Target, an Sm domain-containing protein from Candidatus Marsarchaeota: MKGEKAKVESPTKYIKNALNTQVLVRLKDGSQFVGKLINYDSVMNLILVESKEVDQNGNPQVNLGKVLIRGSNIIFVKVG

Starting antibody Fv: VH: QITLKESGPTLVKPTQTLTLTCTFSGFSLSTTPKHISWIRQPPGKALEWLASISWSGVKRYNPSLKSRLTVTKDTSKNQVVLTMTNMDPVDTATYYCARSEDGALAYWGQGTLVTVSS VL: DIQMTQSPSSLSTSVGDRVTITCRASQDVINLLAWYQQKPGKAPKLLIYDATSLQSGVASRFSGSGSGTDFTFTISSLQPEDVATYFCQQHYSSLWTFGQGTKLEIK

Co-folded model of the target and the binder:
Amino acid sequence: MKGEKAKVESPTKYIKNALNTQVLVRLKDGSQFVGKLINYDSVMNLILVESKEVDQNGNPQVNLGKVLIRGSNIIFVKVG
Amino acid sequence: QITLKESGPTLVKPTQTLTLTCTFSGFSLSTTPKHISWIRQPPGKALEWLASISWSGVKRYNPSLKSRLTVTKDTSKNQVVLTMTNMDPVDTATYYCARSEDGALAYWGQGTLVTVSS
Amino acid sequence: DIQMTQSPSSLSTSVGDRVTITCRASQDVINLLAWYQQKPGKAPKLLIYDATSLQSGVASRFSGSGSGTDFTFTISSLQPEDVATYFCQQHYSSLWTFGQGTKLEIK
Repeated sequence: MKGEKAKVESPTKYIKNALNTQVLVRLKDGSQFVGKLINYDSVMNLILVESKEVDQNGNPQVNLGKVLIRGSNIIFVKVG
Repeated sequence: QITLKESGPTLVKPTQTLTLTCTFSGFSLSTTPKHISWIRQPPGKALEWLASISWSGVKRYNPSLKSRLTVTKDTSKNQVVLTMTNMDPVDTATYYCARSEDGALAYWGQGTLVTVSS
Repeated sequence: DIQMTQSPSSLSTSVGDRVTITCRASQDVINLLAWYQQKPGKAPKLLIYDATSLQSGVASRFSGSGSGTDFTFTISSLQPEDVATYFCQQHYSSLWTFGQGTKLEIK
């Protein structure tokens, strides 16, 4: 039975499975980024490459390249 | 000291375009990754978020008002400008600019009351 | 759209009393909720961010609690200068929305 305990650990498995894929990240300030996830750590700091800042509809606005996103600023990461 | 101040007309006729300027000091959007937001408050009513513009120039708009709103920045002047077309008496409100800190609105201008009347 | 509903709409109480105001979000906003104080003719002032964190320079009698959809703002011992309207704000969604406000008065 993994329900209660596994849900606490599920975010780490979600992010691990997203390595080398494109993700969308929304920050607490309302900004959004799309990029390929190449690394993360236990506090959800993320490194994205080929990243772009996107508008509220997901349309690219600014090319950023390689970025570090601090986990404390993240609302969510959309995989897939 | 971080300050923001709204300027522009206080009386606008129906159908006219409102242009408001937020002038800020104590930081620069060219080097500070912050957002400037516009919020309005009709007399005695709730606050309504209108638009935001990021330090990088990405704009966000309230979907119900998007067709009427434009937000721009002039980083060299420390200014953000809101334009709202086709003003109507229901748009009478105090208009604020504010700087958000991770989505919370930590610094506010004093606000400017805009009355839309014939 | 995420609606923010505050309760009560107004409140009249005595200096020294504990004040409790609630805010309910129509959808889960995690902890991305702020509380503001607004005095007549003035801009709002941020008091609480991230649902529970006290903004710098704000008196410790103010506090916030809750997560998800149900949030509470508390003044532990009401002071005369706390007469104001208080409202919550969520910034989880791309459309930031505010509660309608709770007007606080002293008897």

The site comprised a target loop carrying Lys28 and Asp29, a stretch from Glu53 to Gln61, and Ile75 on a strand. Antibody residues are marked HC (heavy chain) or LC (light chain), unmarked residues are the target's, and numbering is sequential along each chain. All structures and effects on binding were computed, and none should be taken as a laboratory result.

At the start, HC His35 hydrogen-bonded to Asp29, while Lys28 formed a salt bridge with LC Asp50 and offered its backbone to HC Gly103 and LC His91. CDR-H2 lay along Glu53, Asp55, Gln56 and Gln61, and LC Leu32 and LC Tyr92 rested against Ile75.

The first variant had histidine in place of HC Tyr61 and isoleucine in place of LC Tyr92, and predicted affinity fell. HC Tyr61 in CDR-H2 had bonded to Gln56 through its backbone, and LC Tyr92 in CDR-L3 had covered Ile75. The variant could not be placed reliably on the target, so its contacts offered no explanation. The starting design was kept.

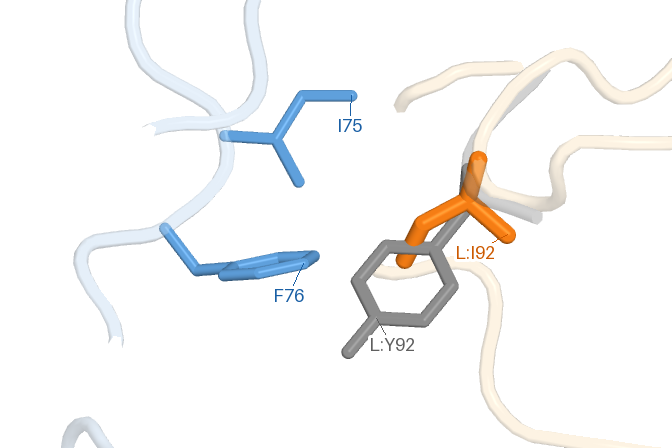
Isoleucine (orange, new) in place of LC Tyr92 (gray, old), with target Ile75 and Phe76 in blue. Here and below, any dashes link polar atoms that lie close in one sampled model; a bond that most other predictions lack is treated as absent in the text.

With asparagine in place of HC His35, glutamate in place of HC Asp102 and aspartate in place of LC Ser94, predicted affinity rose. HC Asn35 in CDR-H1 kept the hydrogen bond to Asp29 without the ring's packing. In CDR-H3, HC Glu102 only grazed Lys28, where the aspartate had packed, and HC Gly103 lost its backbone bond. LC Asp94 turned a faint contact with Gln56 into packing and a hydrogen bond, while CDR-H2 gained a bond from HC Ser54 to Glu53 and contact with Val62 and Leu64. These gains probably outweighed the losses at Lys28, and all three replacements were carried forward.

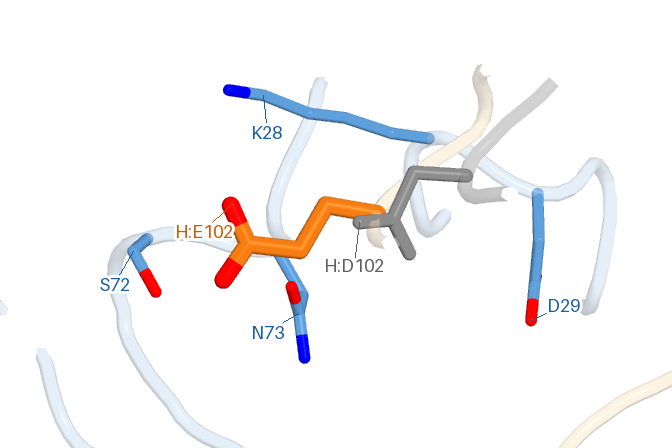
Glutamate in place of HC Asp102, with target Lys28, Asp29, Ser72 and Asn73.

Next came tyrosine in place of HC Ser56, asparagine in place of HC Val58 and glutamate in place of LC Tyr92. Predicted affinity fell sharply. The serine had hydrogen-bonded to Glu53, the valine had nestled among Glu53, Asp55, Gln61 and Val62, and the tyrosine had met Arg26 and Ile75. Added bulk and polarity may have spoiled the fit of CDR-H2, but no dependable pose emerged to show it.

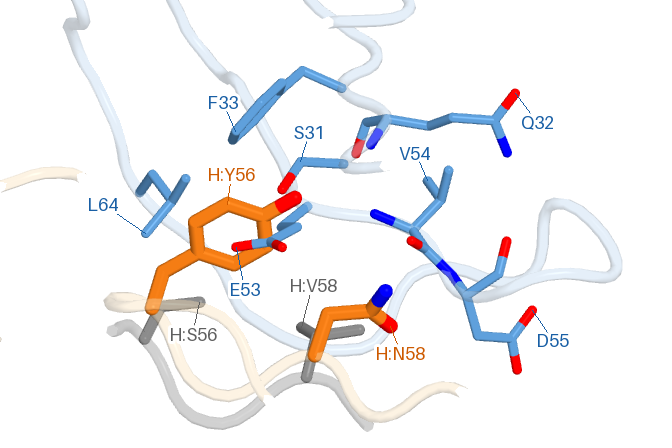
Asparagine in place of HC Val58 and tyrosine in place of HC Ser56, overlaid on the earlier design's pose with target Phe33, Glu53, Asp55 and Leu64.

Threonine in place of HC Ser100, together with arginine in place of LC Ile30, raised predicted affinity. In CDR-H3, threonine, larger by a methyl group, packed against Asp29, which serine had only brushed. In CDR-L1, the long arginine just reached Ile75, whereas isoleucine had made no lasting contact. Either could have helped, and the pair became part of the best design so far.

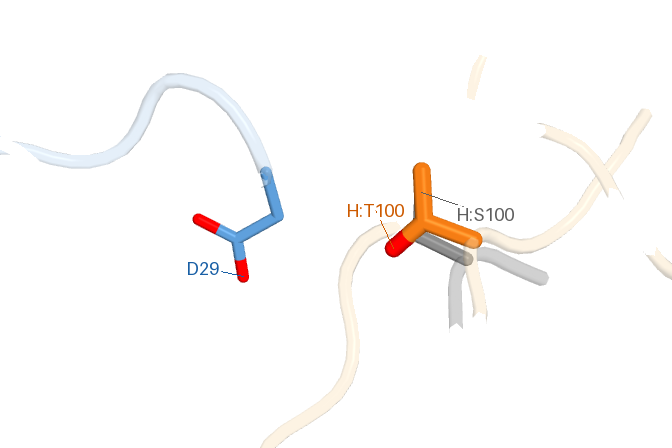
Threonine in place of HC Ser100, with target Asp29.

A variant with phenylalanine in place of HC Trp55, tryptophan in place of LC Leu32 and glutamine in place of LC Tyr92 lowered predicted affinity. The smaller ring in CDR-H2 lost Leu64, and LC Gln92 kept the backbone bond to Arg26 but left Ile75. LC Trp32 met Lys28 and Ile75, as leucine had. Losing hydrophobic contact plausibly cost more than was gained from new bonds of HC Asn35 and HC Arg60 to the target loop's backbone.

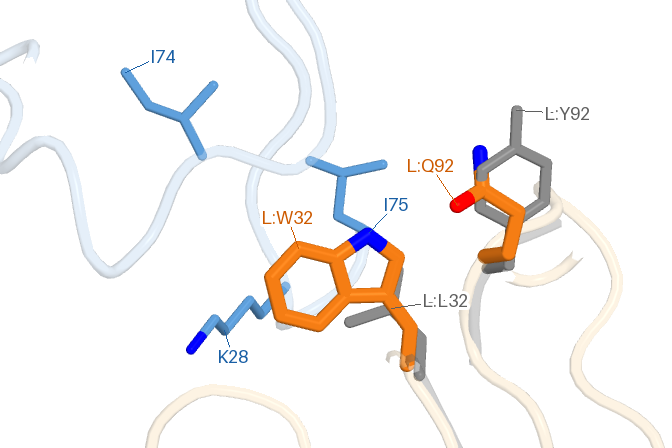
Tryptophan in place of LC Leu32 and glutamine in place of LC Tyr92, with target Lys28, Ile74 and Ile75.

When aspartate was put in place of LC Tyr92 and histidine in place of LC Ser93, predicted affinity fell. LC Asp92 preserved the backbone bond to Arg26 and gave up Ile75, against which LC Arg30 now settled. LC His93 skimmed Arg26 just as serine had. These contacts did not clearly account for the fall, and the variant was dropped.

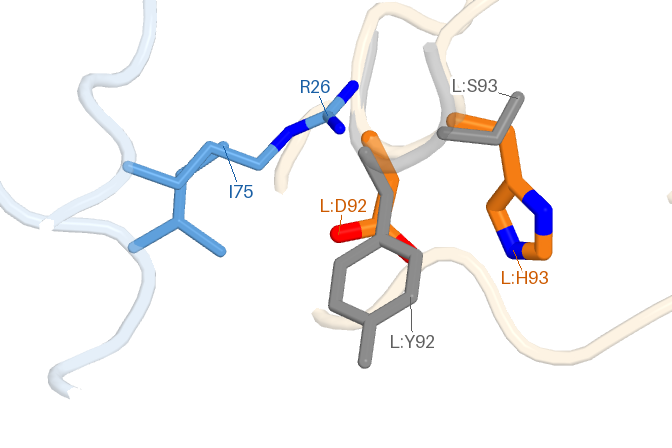
Aspartate in place of LC Tyr92 and histidine in place of LC Ser93, with target Arg26 and Ile75.

Aspartate in place of LC Tyr92 was then paired with proline in place of LC Leu95, and predicted affinity rose. Again the backbone bond to Arg26 survived and LC Arg30 took over at Ile75. HC Arg60 gained a bond to the backbone of Asp29, while LC Asp94 stopped packing against Gln56. Neither leucine nor proline at LC 95 held a target contact, so proline may have acted by stiffening CDR-L3. The contrast with the previous variant pointed to the presence of LC Pro95, the absence of LC His93, or both. The two replacements were kept.

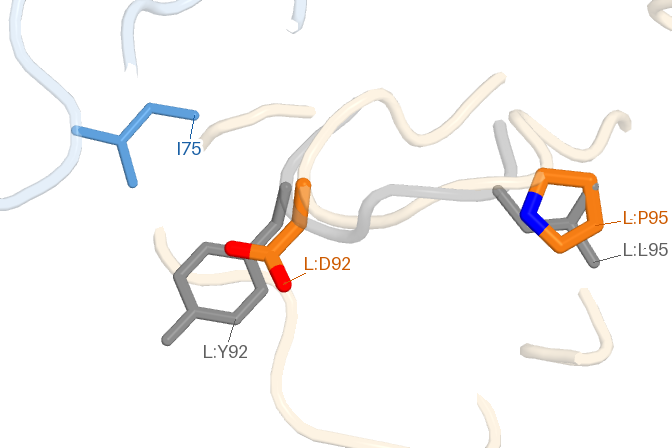
Aspartate in place of LC Tyr92 and proline in place of LC Leu95, with target Ile75.

With isoleucine in place of HC Ser56 and glutamine in place of HC Arg60, predicted affinity fell steeply. The serine had bonded to Glu53, and the arginine had bonded to the backbone of Asp29 and Gly30 while lying against Gly30 and Gln56. The new complex was too uncertain to read, but isoleucine has no hydroxyl and glutamine has a shorter reach than arginine, so CDR-H2 may have lost its polar anchors.

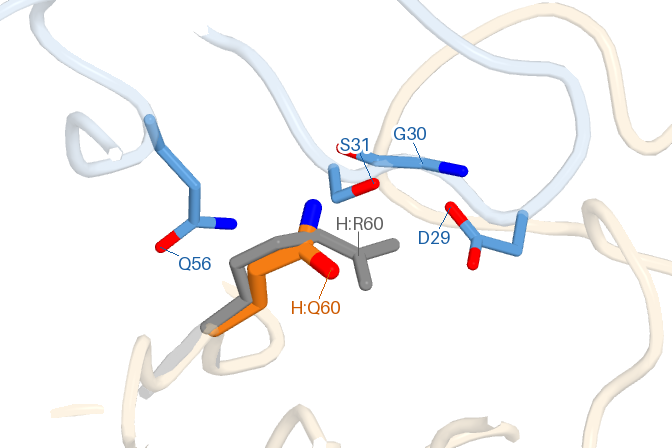
Glutamine in place of HC Arg60, overlaid on the earlier design's pose with target Asp29, Gly30, Ser31 and Gln56.

Glutamine in place of HC Glu102 and histidine in place of LC Trp96 brought a fall in predicted affinity. HC 102 stayed on the fringe of Lys28 and Asn73. In CDR-L3, the tryptophan had pressed against Asp29, which the smaller histidine hardly reached, and a salt bridge from LC Asp94 to Arg26 also disappeared. Those losses seemed the likelier cause, although neither replacement was tested alone.

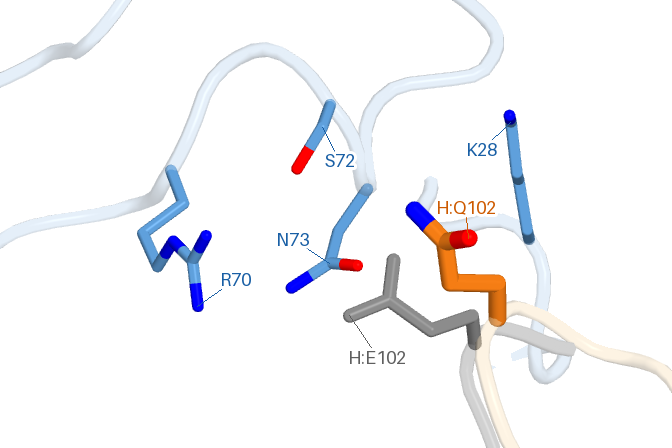
Glutamine in place of HC Glu102, with target Lys28, Arg70, Ser72 and Asn73.

The next variant carried arginine in place of HC Pro33 and tyrosine in place of LC His91, and its predicted affinity rose. HC 33 in CDR-H1 had no stable target contact before or after. LC His91 had packed against Lys28 and bonded to its backbone, whereas the tyrosine only brushed Lys28 and Ile75. The contacts therefore left the gain unexplained. Both replacements entered the best design so far.

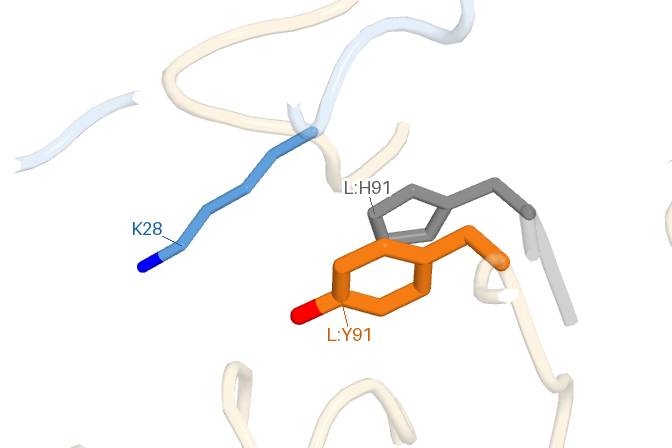
Tyrosine in place of LC His91, with target Lys28.

Serine in place of HC Asn35, with phenylalanine in place of LC Leu32, produced a large fall in predicted affinity. The asparagine had hydrogen-bonded to Asp29 and Ser31, and the shorter serine bonded to neither. The phenylalanine kept leucine's contacts with Lys28 and Ile75, but LC Arg30 no longer packed against Ile75. The missing bonds were a likely cause, perhaps along with crowding in CDR-L1.

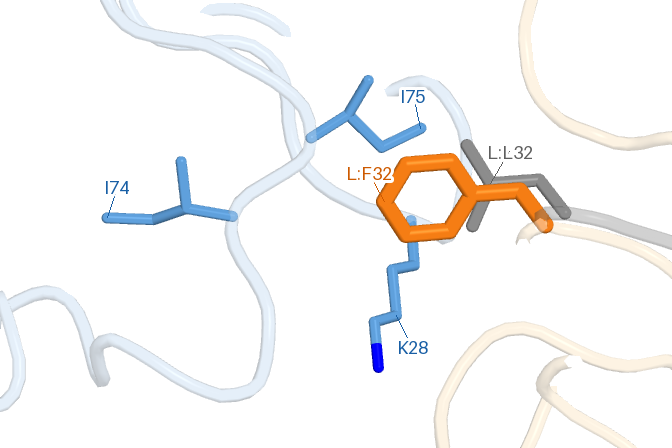
Phenylalanine in place of LC Leu32, with target Lys28, Ile74 and Ile75.

Histidine in place of HC Thr100 and phenylalanine in place of LC Asp94 left predicted affinity about level. The histidine made only slight contact with Asp29, where threonine had packed. The phenylalanine traded the salt bridge to Arg26 and the hydrogen bond to Gln56 for packing against Gly30 and Gln56. Among other shifts, HC Arg60 lost its bond to Asp29 but escaped the like charge of Arg26 and paired with Glu53. Gains and losses apparently cancelled, and the variant was not adopted.

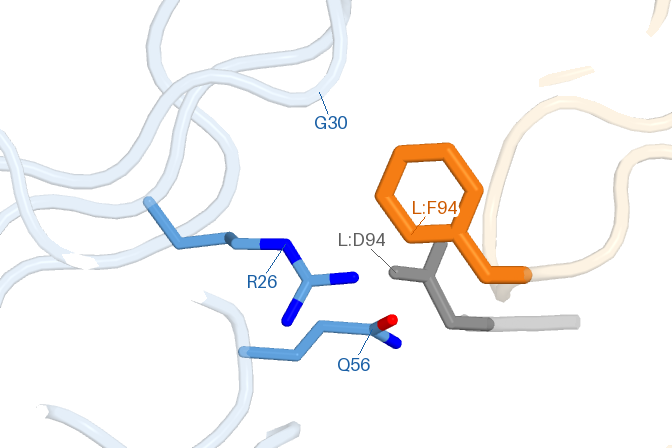
Phenylalanine in place of LC Asp94, with target Arg26, Gly30 and Gln56.

Another variant combined glutamine in place of HC Asn35, tyrosine in place of HC Val58 and tyrosine in place of HC Lys59. Predicted affinity fell a long way. The glutamine bonded to the backbone of Asp29 but no longer to Ser31. HC Tyr58 reached Ser31 and Val54 while giving up Asp55 and Val62, and HC Tyr59 engaged Gln61, whereas the lysine had scarcely met the target. Meanwhile HC Arg60 and HC Tyr61 both let go of Gln56, suggesting that the rings made their contacts at the expense of the existing CDR-H2 fit.

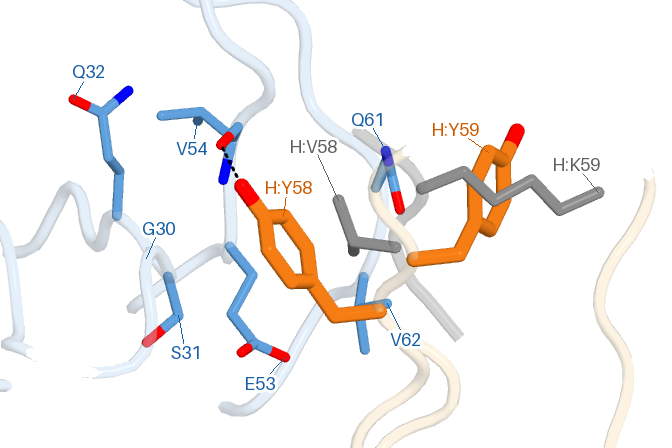
Tyrosines in place of HC Val58 and HC Lys59, with target Ser31, Glu53, Val54, Gln61 and Val62.

With arginine in place of HC Ser56 and tyrosine in place of HC Arg60, predicted affinity fell. HC Arg56 exchanged serine's hydrogen bond to Glu53 for a salt bridge and lay against Phe33 and Leu64. HC Tyr60 bonded to Glu53 and the backbone of Gln32 and Val54, but lacked the arginine's contacts with Asp29 and Gly30. HC Asn35 also lost Ser31, and HC Val58 lost Asp55. The hold around Asp29 may have been worth more than the new contacts.

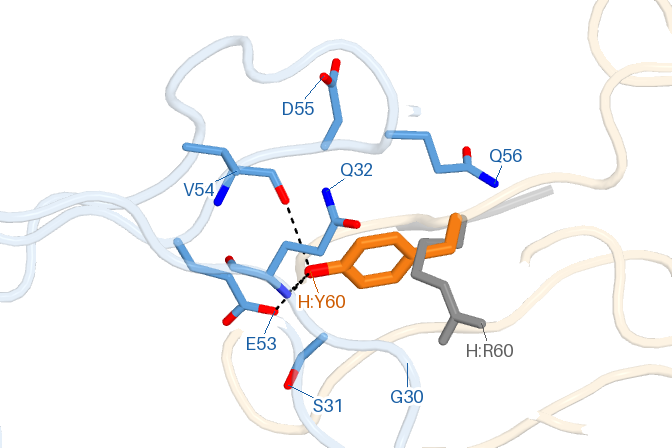
Tyrosine in place of HC Arg60, with target Gly30, Ser31, Gln32 and Glu53 to Gln56.

Tyrosine in place of LC Asp92, combined with histidine in place of LC Trp96, lowered predicted affinity. The restored tyrosine kept the backbone bond to Arg26 and covered Ile75 again, while LC Arg30 switched from packing against Ile75 to bonding with its backbone. LC His96 once more lost tryptophan's packing against Asp29. Both variants containing it had fared worse, which suggested that the larger ring mattered.

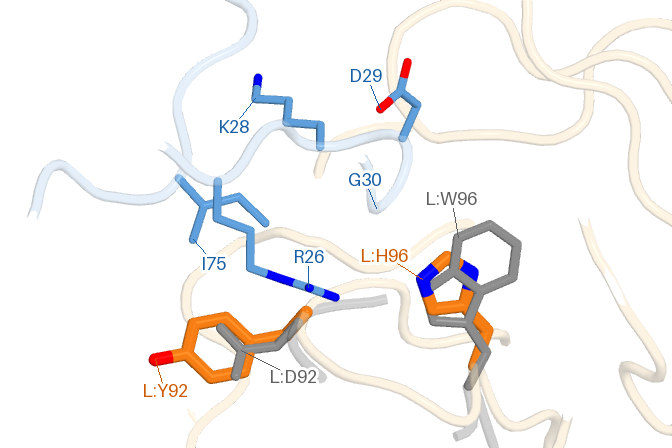
Tyrosine in place of LC Asp92 and histidine in place of LC Trp96, with target Arg26, Asp29 and Ile75.

The best design overall was the variant that introduced HC Arg33 and LC Tyr91. It also carried HC Asn35, HC Thr100, HC Glu102, LC Arg30, LC Asp92, LC Asp94 and LC Pro95. Its predicted affinity was far above that of the start, and its interface was modelled with confidence.

Final design: VH: QITLKESGPTLVKPTQTLTLTCTFSGFSLSTTRKNISWIRQPPGKALEWLASISWSGVKRYNPSLKSRLTVTKDTSKNQVVLTMTNMDPVDTATYYCARTEEGALAYWGQGTLVTVSS VL: DIQMTQSPSSLSTSVGDRVTITCRASQDVRNLLAWYQQKPGKAPKLLIYDATSLQSGVASRFSGSGSGTDFTFTISSLQPEDVATYFCQQYDSDPWTFGQGTKLEIK

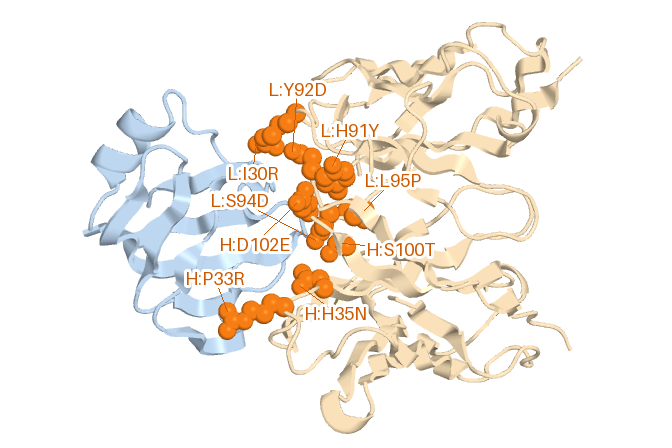
The whole final complex, with the target in pale blue, the binder in pale orange and side chains that differ from the start as orange spheres.

Taken together, the predictions favored a close hold on the target from Lys28 to Ser31. Asparagine at HC 35 had the length to bond to both Asp29 and Ser31, threonine at HC 100 and tryptophan at LC 96 packed against Asp29, and aspartate at LC 50 paired with Lys28. In CDR-H2 they favored small hydroxyl side chains at HC 54 and HC 56 for Glu53, a compact valine at HC 58, and arginine at HC 60 spanning Asp29, Gly30 and Gln56, with the backbone of HC 61 also holding Gln56.

On the light-chain side, leucine at LC 32 and arginine at LC 30 covered Ile75, so LC 92 could do without a ring while its backbone held Arg26. Aspartate at LC 94 complemented Arg26 and Gln56, though a variant with phenylalanine there did about as well. HC Arg33, HC Glu102, LC Tyr91 and LC Pro95 accompanied gains with little or no target contact.

The predictions disfavored variants with larger side chains at HC 56 or HC 58, a shorter or longer one than asparagine at HC 35, an aromatic ring at LC 32, or the loss of HC Arg60 or LC Trp96. Each of these came with other replacements, so they were recurring patterns rather than isolated effects.